# Mutating a nanobody against a bacterial DUF1330 domain-containing protein

Target, a bacterial DUF1330 domain-containing protein (possibly one domain of it): MAAYLVAFVTAHGLDWFSAYQANVPPIVRKHGGRYLAVPKSIPNAVEILEGMASAPGAIVLFSFPSMPAIKAFLADPNYAPYRNARIAATESTFFAFENDDGASQFLGQ

Starting nanobody: QLQLVESGGGLVQAGGSMRLSCAASRNIADMVLGWHRQAPGKQRELVAKIVEEATRYADSVKGRFTISRDNTKNTVYLQMNSLKVEDTAVYYCAAHDFYELKQYWGQGTQVTVSS

In silico complex, binder last:
Amino acid sequence: MAAYLVAFVTAHGLDWFSAYQANVPPIVRKHGGRYLAVPKSIPNAVEILEGMASAPGAIVLFSFPSMPAIKAFLADPNYAPYRNARIAATESTFFAFENDDGASQFLGQ
Amino acid sequence: QLQLVESGGGLVQAGGSMRLSCAASRNIADMVLGWHRQAPGKQRELVAKIVEEATRYADSVKGRFTISRDNTKNTVYLQMNSLKVEDTAVYYCAAHDFYELKQYWGQGTQVTVSS
């Protein structure tokens, strides 16, 4: 079973990003997380293919072993300075959900 | 486990000023704090947020509103200057605790700006 973290991020400046990119991936890995999709550039184009919602500046996808692992990552004191710098410099919304056994029926193995 | 109580709302003339306060029942120093508002028939929107010493504002209030906090009193403030009729709304204090991964809300305080 896996859990997924989806991050919508619209940055208003990039001063925070170099330190974030250098220091956060090891913390993600500490909690068993992996990056599944990252933007090719910042800002990157997020296309709206249907609907009337506005798009975030970037979408980042992660997998983790579980929902508790995602929550432990978000609460990690070593992450807090980078998290706080991101929150101060961006409009960010994070979503998470668990892999559903029913979804595997559609994907095969 | 965290209670937030807003005060300071009321009736004010356009062009006037008002200060909202939000008293927290425990330490807020490590939280993301904010003010949101909801006008009749509209969705709740972020007005201002503060994390550590950094602040961010909605474009509609930038330059007119100031968020601040006093950690010794566990209180967050919203100073609202140059008020406009369109600022009329219920204002909600919000706090996000990353240790518990919980968002806390106050009950709201009405701000009414008359022309």

The site was mostly helical, taking in target K71, L74, R83, N84, I87 and A88, along with strand residues T90 and E91 and loop residue H12. The nanobody met it mainly through CDR2 and CDR3, with CDR1 residue V32 resting on target I87.

Numbering is sequential along each chain, not an antibody scheme, and all mutations were in the nanobody. Every structure and binding effect here was computed rather than measured. Each mutant was built on and compared with the working design, meaning the best so far, initially the starting nanobody.

## 1. K49Y

K49 in CDR2 hydrogen-bonded to the backbone of target I87 and T90 and lay against I87. Tyrosine brought a large predicted loss, and the complex could not be modelled reliably. A rigid aromatic ring probably could not reproduce the backbone bonds made by lysine's ammonium group.

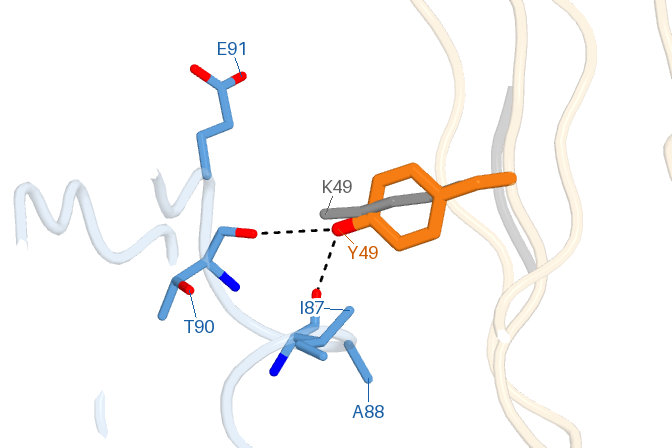
K49Y beside target I87, A88, T90 and E91, with the old side chain gray, the new one orange and target residues blue. These views use one predicted model apiece and draw its polar contacts as dashes; the text counts only contacts that most of the models share.

## 2. K49G + V51I + A54L

Besides the backbone-binding K49, this mutant changed two other CDR2 residues: V51, which sat against target N84 and A88, and A54, which grazed A88. It was predicted to bind much more weakly, with no dependable binding geometry. Losing the lysine's hydrogen bonds is a plausible cause, but the three effects cannot be separated.

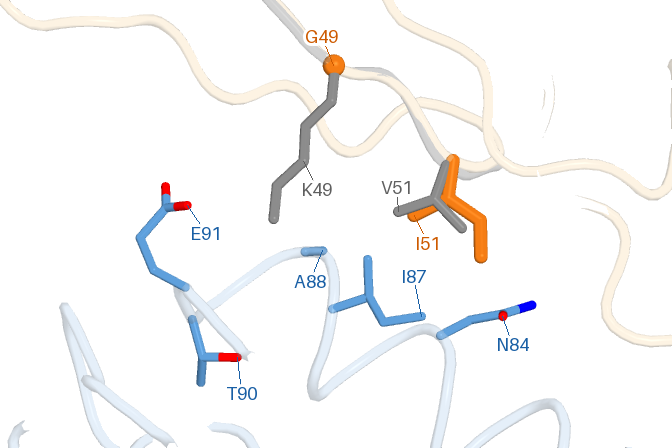
V51I and K49G overlaid on the working design's pose, with target N84, I87, A88, T90 and E91.

## 3. V51Q

Here the valine lying on target N84 and A88 was changed alone. The result was a large predicted loss and an uncertain placement. Glutamine is longer and more polar, and likely fitted poorly so close to the helix.

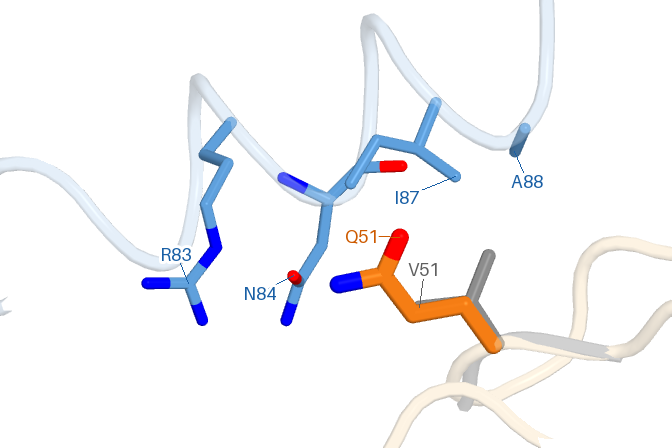
V51Q overlaid on the working design's pose, with target R83, N84, I87 and A88.

## 4. E53T

E53 in CDR2 had no consistent contact with the target. Threonine left predicted binding about the same and was not kept. It too stayed out of the interface, which may explain the tolerance. A salt bridge appeared between nanobody R56 and target E91, without evident benefit.

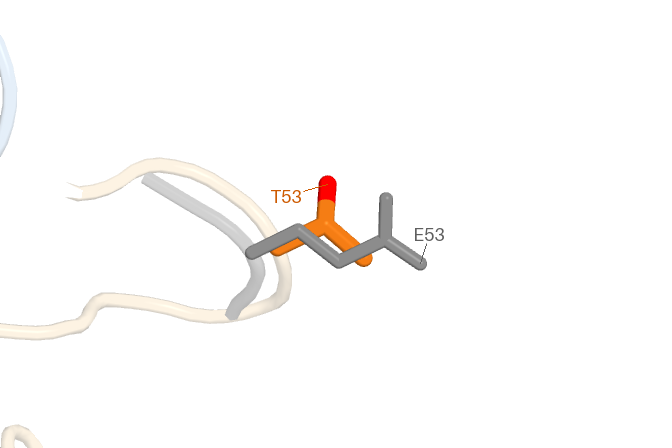
E53T, with no target residue near enough to be shown.

## 5. A54S + R56H + F98L

A54 grazed target A88, while R56 in CDR2 lay on target H12 and hydrogen-bonded to the A88 backbone. F98 in CDR3 covered target R83 and I87. Changing all three gave a predicted loss. The modelled complex was too uncertain to show new contacts, and no single mutation can be blamed.

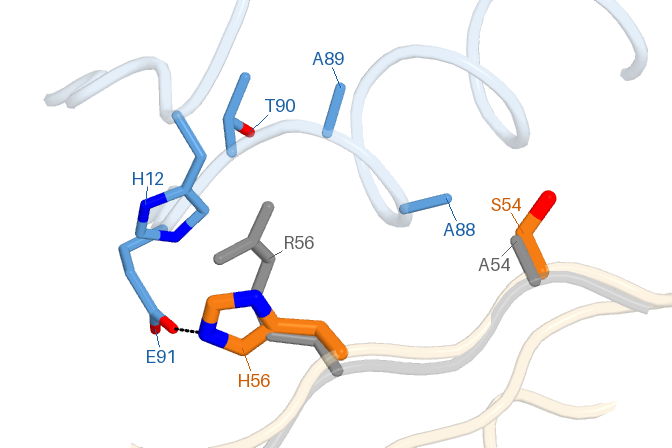
R56H and A54S near target H12, A88, A89, T90 and E91.

## 6. R56L

Leucine replaced the arginine that touched target H12 and bonded to the A88 backbone. Predicted binding was essentially unchanged, so the working design kept arginine. L56 nestled against target H12, A88 and T90, and nanobody L46 gained contact with target E91. The extra packing may have offset the lost hydrogen bond.

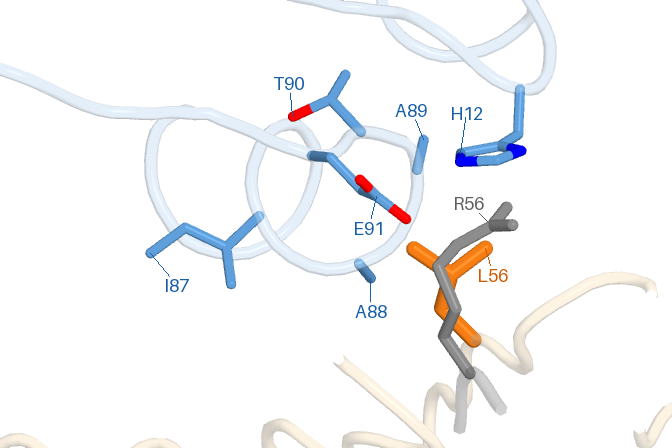
R56L among target H12, I87, A88, T90 and E91.

## 7. V51Y

Tyrosine took the place of the valine against target N84 and A88. This mutant was predicted to bind far more weakly and could not be placed with confidence. Together with V51Q, that suggests little room for a larger or more polar side chain here.

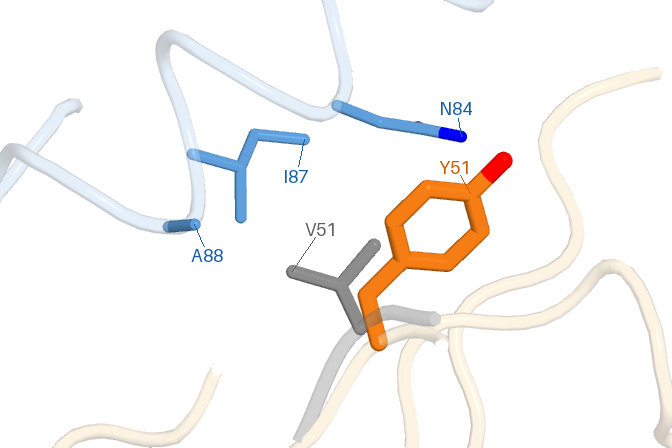
V51Y overlaid on the working design's pose, with target N84, I87 and A88.

## 8. A29I + A54L + F98L

A29 in CDR1 made no lasting contact, A54 only brushed target A88, and F98 lay over target R83 and I87. The combination produced a predicted gain and became the working design.

I29 stayed clear of the target, L54 settled onto target A88, and L98 kept target R83 but lost I87. Nanobody E52 stopped packing against target N84, though their hydrogen bond remained. Better nonpolar coverage of A88 is a reasonable explanation, but none of the three mutations was tested alone.

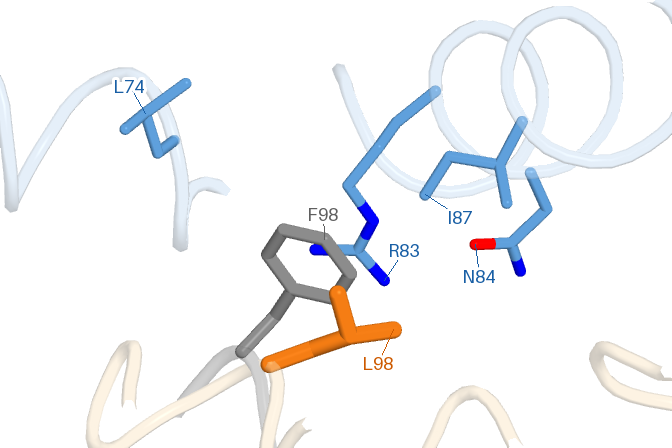
F98L with target L74, R83, N84 and I87.

## 9. R56K

In the new working design, R56 hydrogen-bonded to target H12 and leaned on both H12 and A88. Lysine caused a large predicted loss, leaving no trustworthy model of the complex. Positive charge alone was apparently not enough, and since leucine had been tolerated earlier, packing against H12 may matter more.

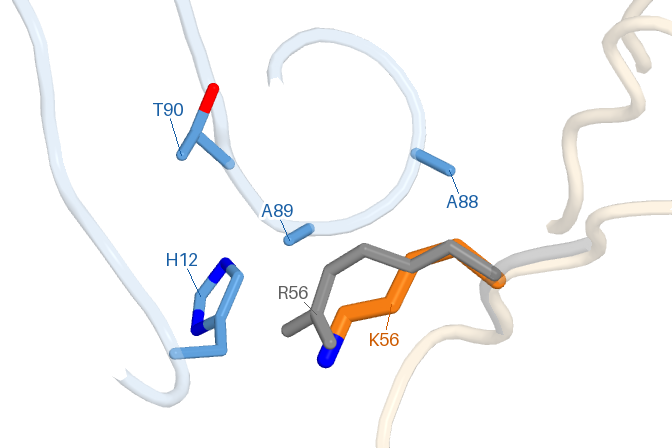
R56K near target H12, A88, A89 and T90.

## 10. E52D

E52 in CDR2 hydrogen-bonded to target N84. With the side chain one methylene shorter, the nanobody was predicted to bind more tightly, and E52D was carried forward. D52 only skimmed N84, without the hydrogen bond, so the contacts do not explain the gain.

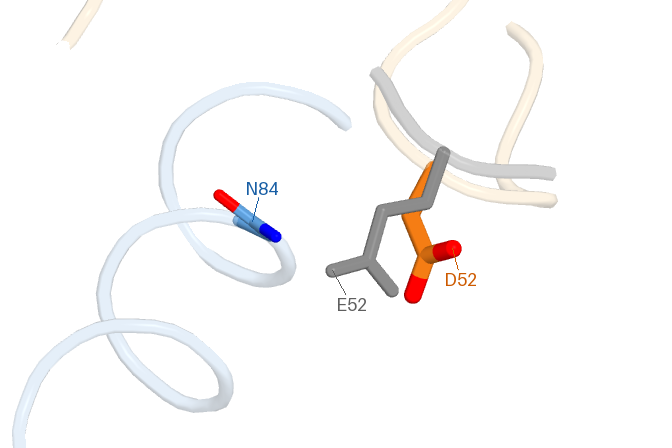
E52D beside target N84.

## 11. L54D

L54 rested on target A88. Swapping it for aspartate led to a large predicted loss, with no reliable pose. A carboxylate is costly to strip of water, and alanine's methyl group presumably offered nothing in return.

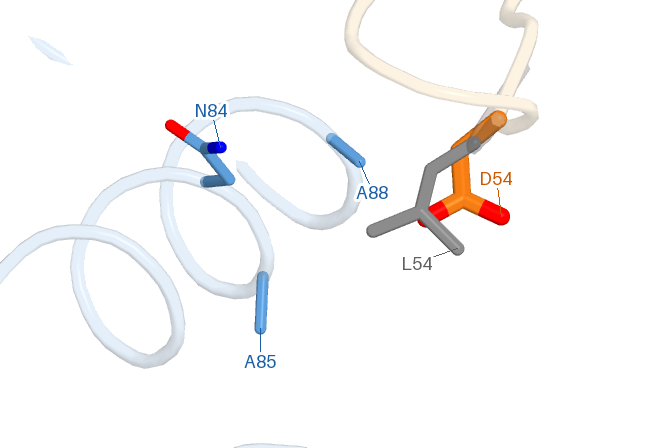
L54D with target N84, A85 and A88.

## 12. K49L + D52Y + L98E

K49 bonded to the backbone of target I87 and T90 and touched A88, D52 skimmed target N84, and L98 lay on target R83. Much weaker binding was predicted for the triple mutant, whose position on the target was unresolved. Leucine cannot make lysine's side-chain hydrogen bonds, which probably contributed, although the other two mutations may also have hurt.

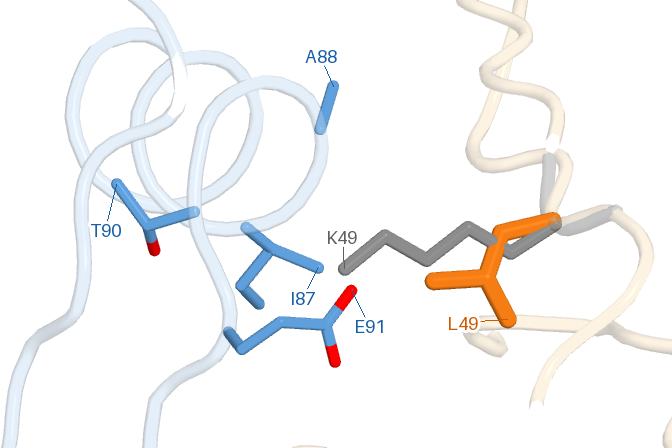
K49L overlaid on the working design's pose, with target I87, A88, T90 and E91.

## 13. Y99L

Y99 in CDR3 had no stable partner on the target. Leucine gave a predicted gain and joined the working design. L99 reached target A75, and its neighbour L98 picked up target I87. The smaller aliphatic side chain may have let CDR3 sit more snugly on these nonpolar residues.

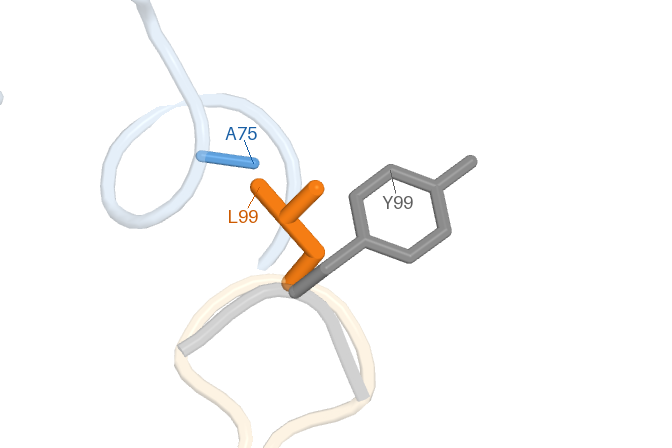
Y99L beside target A75.

## 14. K49R

K49 still held the backbone of target I87 and T90. The arginine mutant was predicted to bind more weakly. Yet R49 kept those bonds and added a salt bridge to target E91, while nanobody D52 gained a hydrogen bond to target N84. The contacts do not account for the loss, though the bulkier guanidinium group may have carried a cost in fit or desolvation.

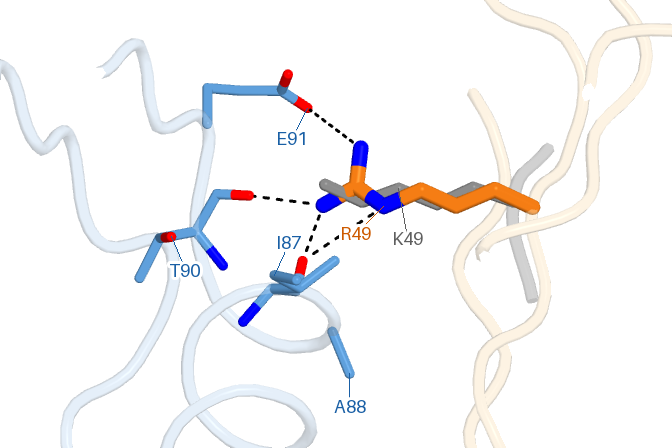
K49R with target I87, A88, T90 and E91.

## 15. R56G

R56 lay against target H12 and hydrogen-bonded to it. Removing the side chain resulted in a predicted loss. G56 merely brushed target A88, while nanobody K49 and L54 gained contacts with target A88 and N84, respectively. Uncovering H12 was the likely cost, since the tolerated leucine had kept that contact. Why lysine's predicted loss had been larger is unclear.

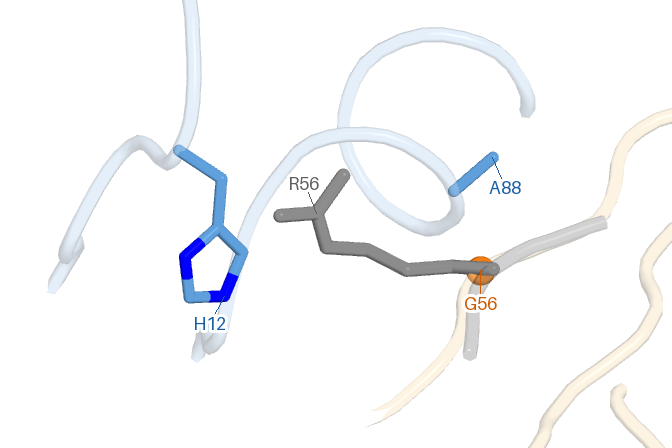
R56G near target H12 and A88.

## 16. D52R

D52 made only glancing contact with target N84. Reversing its charge came with a large predicted loss. R52 touched N84 just as lightly, and nanobody L99 lost target A75. A long, positive side chain may have disturbed how the whole nanobody sat.

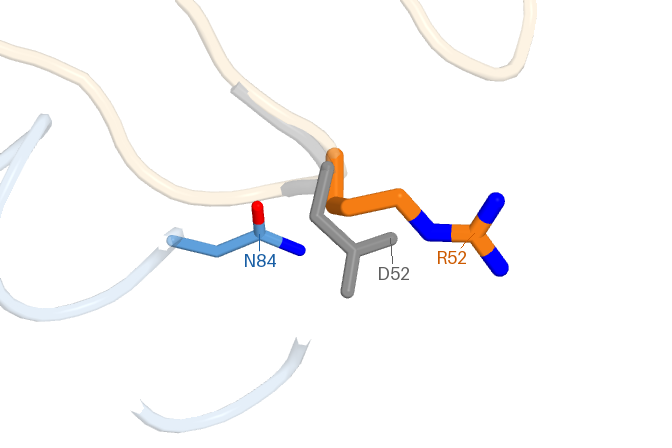
D52R beside target N84.

## 17. D52L

The same aspartate at the edge of target N84 became leucine, which is similarly branched but nonpolar. Binding was predicted to be far weaker, and no convincing complex emerged. Taken with the glutamate and arginine results, this suggests a preference for an acidic side chain, ideally a short one.

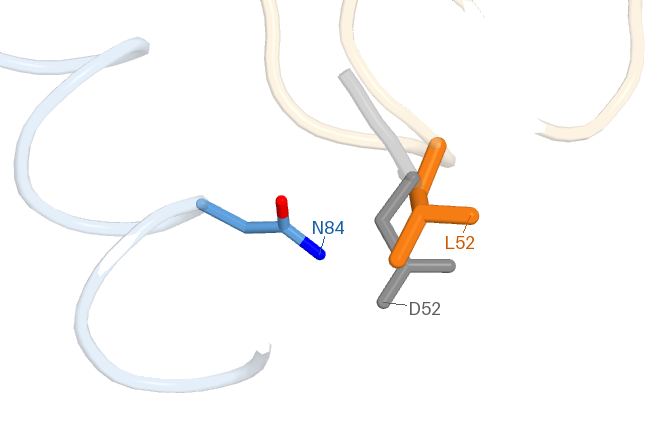
D52L beside target N84.

## 18. L101F

L101 in CDR3 sat against target K71 and L74. The phenylalanine mutant was predicted to bind more tightly and became the working design. F101 had the same partners, so its broad ring probably made a better fit to L74 and the aliphatic stretch of K71.

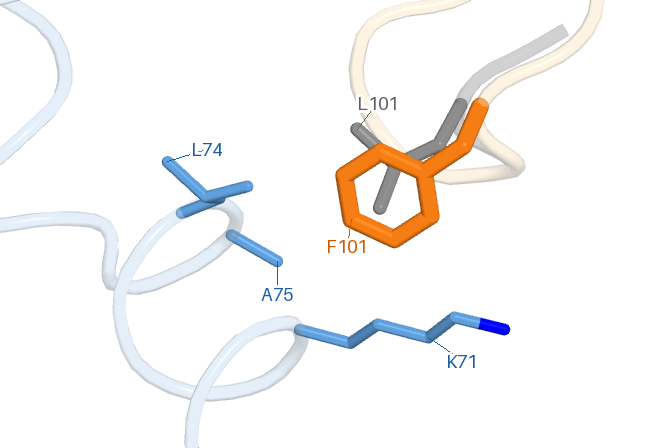
L101F with target K71, L74 and A75.

## 19. F101I

Isoleucine replaced the ring lying on target K71 and L74. A large predicted loss followed. I101 still touched both, but nanobody L54 lost a contact with target A85, and R56 traded its hydrogen bond to target H12 for one to the A88 backbone. Leucine, phenylalanine and isoleucine are all hydrophobic, so shape likely mattered, with the β-branched residue perhaps shifting the interface.

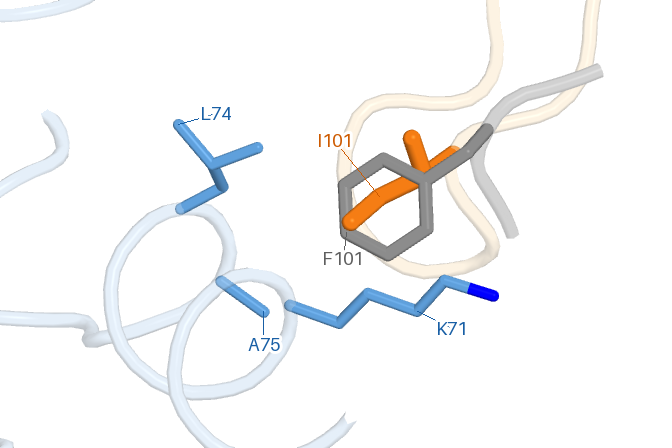
F101I with target K71, L74 and A75.

## The final design and what this target wants

The best design was mutant 18, carrying A29I + E52D + A54L + F98L + Y99L + L101F. It was predicted to bind far more tightly than the starting nanobody, with a confidently modelled interface.

Final sequence: QLQLVESGGGLVQAGGSMRLSCAASRNIIDMVLGWHRQAPGKQRELVAKIVDELTRYADSVKGRFTISRDNTKNTVYLQMNSLKVEDTAVYYCAAHDLLEFKQYWGQGTQVTVSS

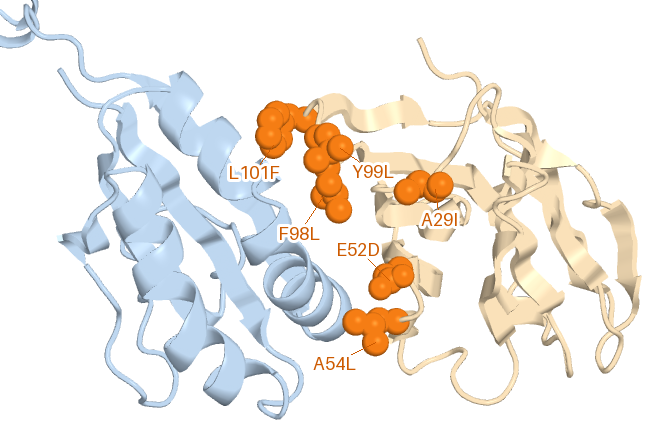
The final complex, with the target pale blue, the nanobody pale orange and side chains that differ from the start as orange spheres.

The predictions favor a lysine at nanobody position 49, bonded to the backbone of target I87 and T90, with nonpolar packing nearby. In the final design, V32 covered target I87, the compact V51 fitted against N84, I87 and A88, and L54 lay on A85 and A88. They also favor aspartate at position 52, despite its faint contact, and a side chain at 56 that covers target H12, either arginine or, in the starting background, leucine.

In CDR3, they favor leucine at 99 against target A75 and phenylalanine at 101 against target K71 and L74. L98 covered target R83 and I87, though its own contribution, like those of I29 and L54, was never isolated from the combination that introduced it.

The predictions argue against replacing K49, even with arginine, and against glutamine or tyrosine at 51, arginine or leucine at 52, aspartate at 54, lysine or glycine at 56, and isoleucine at 101. A salt bridge to target E91 came with no predicted gain, so close nonpolar fit along the helices looks like the better thing to design for.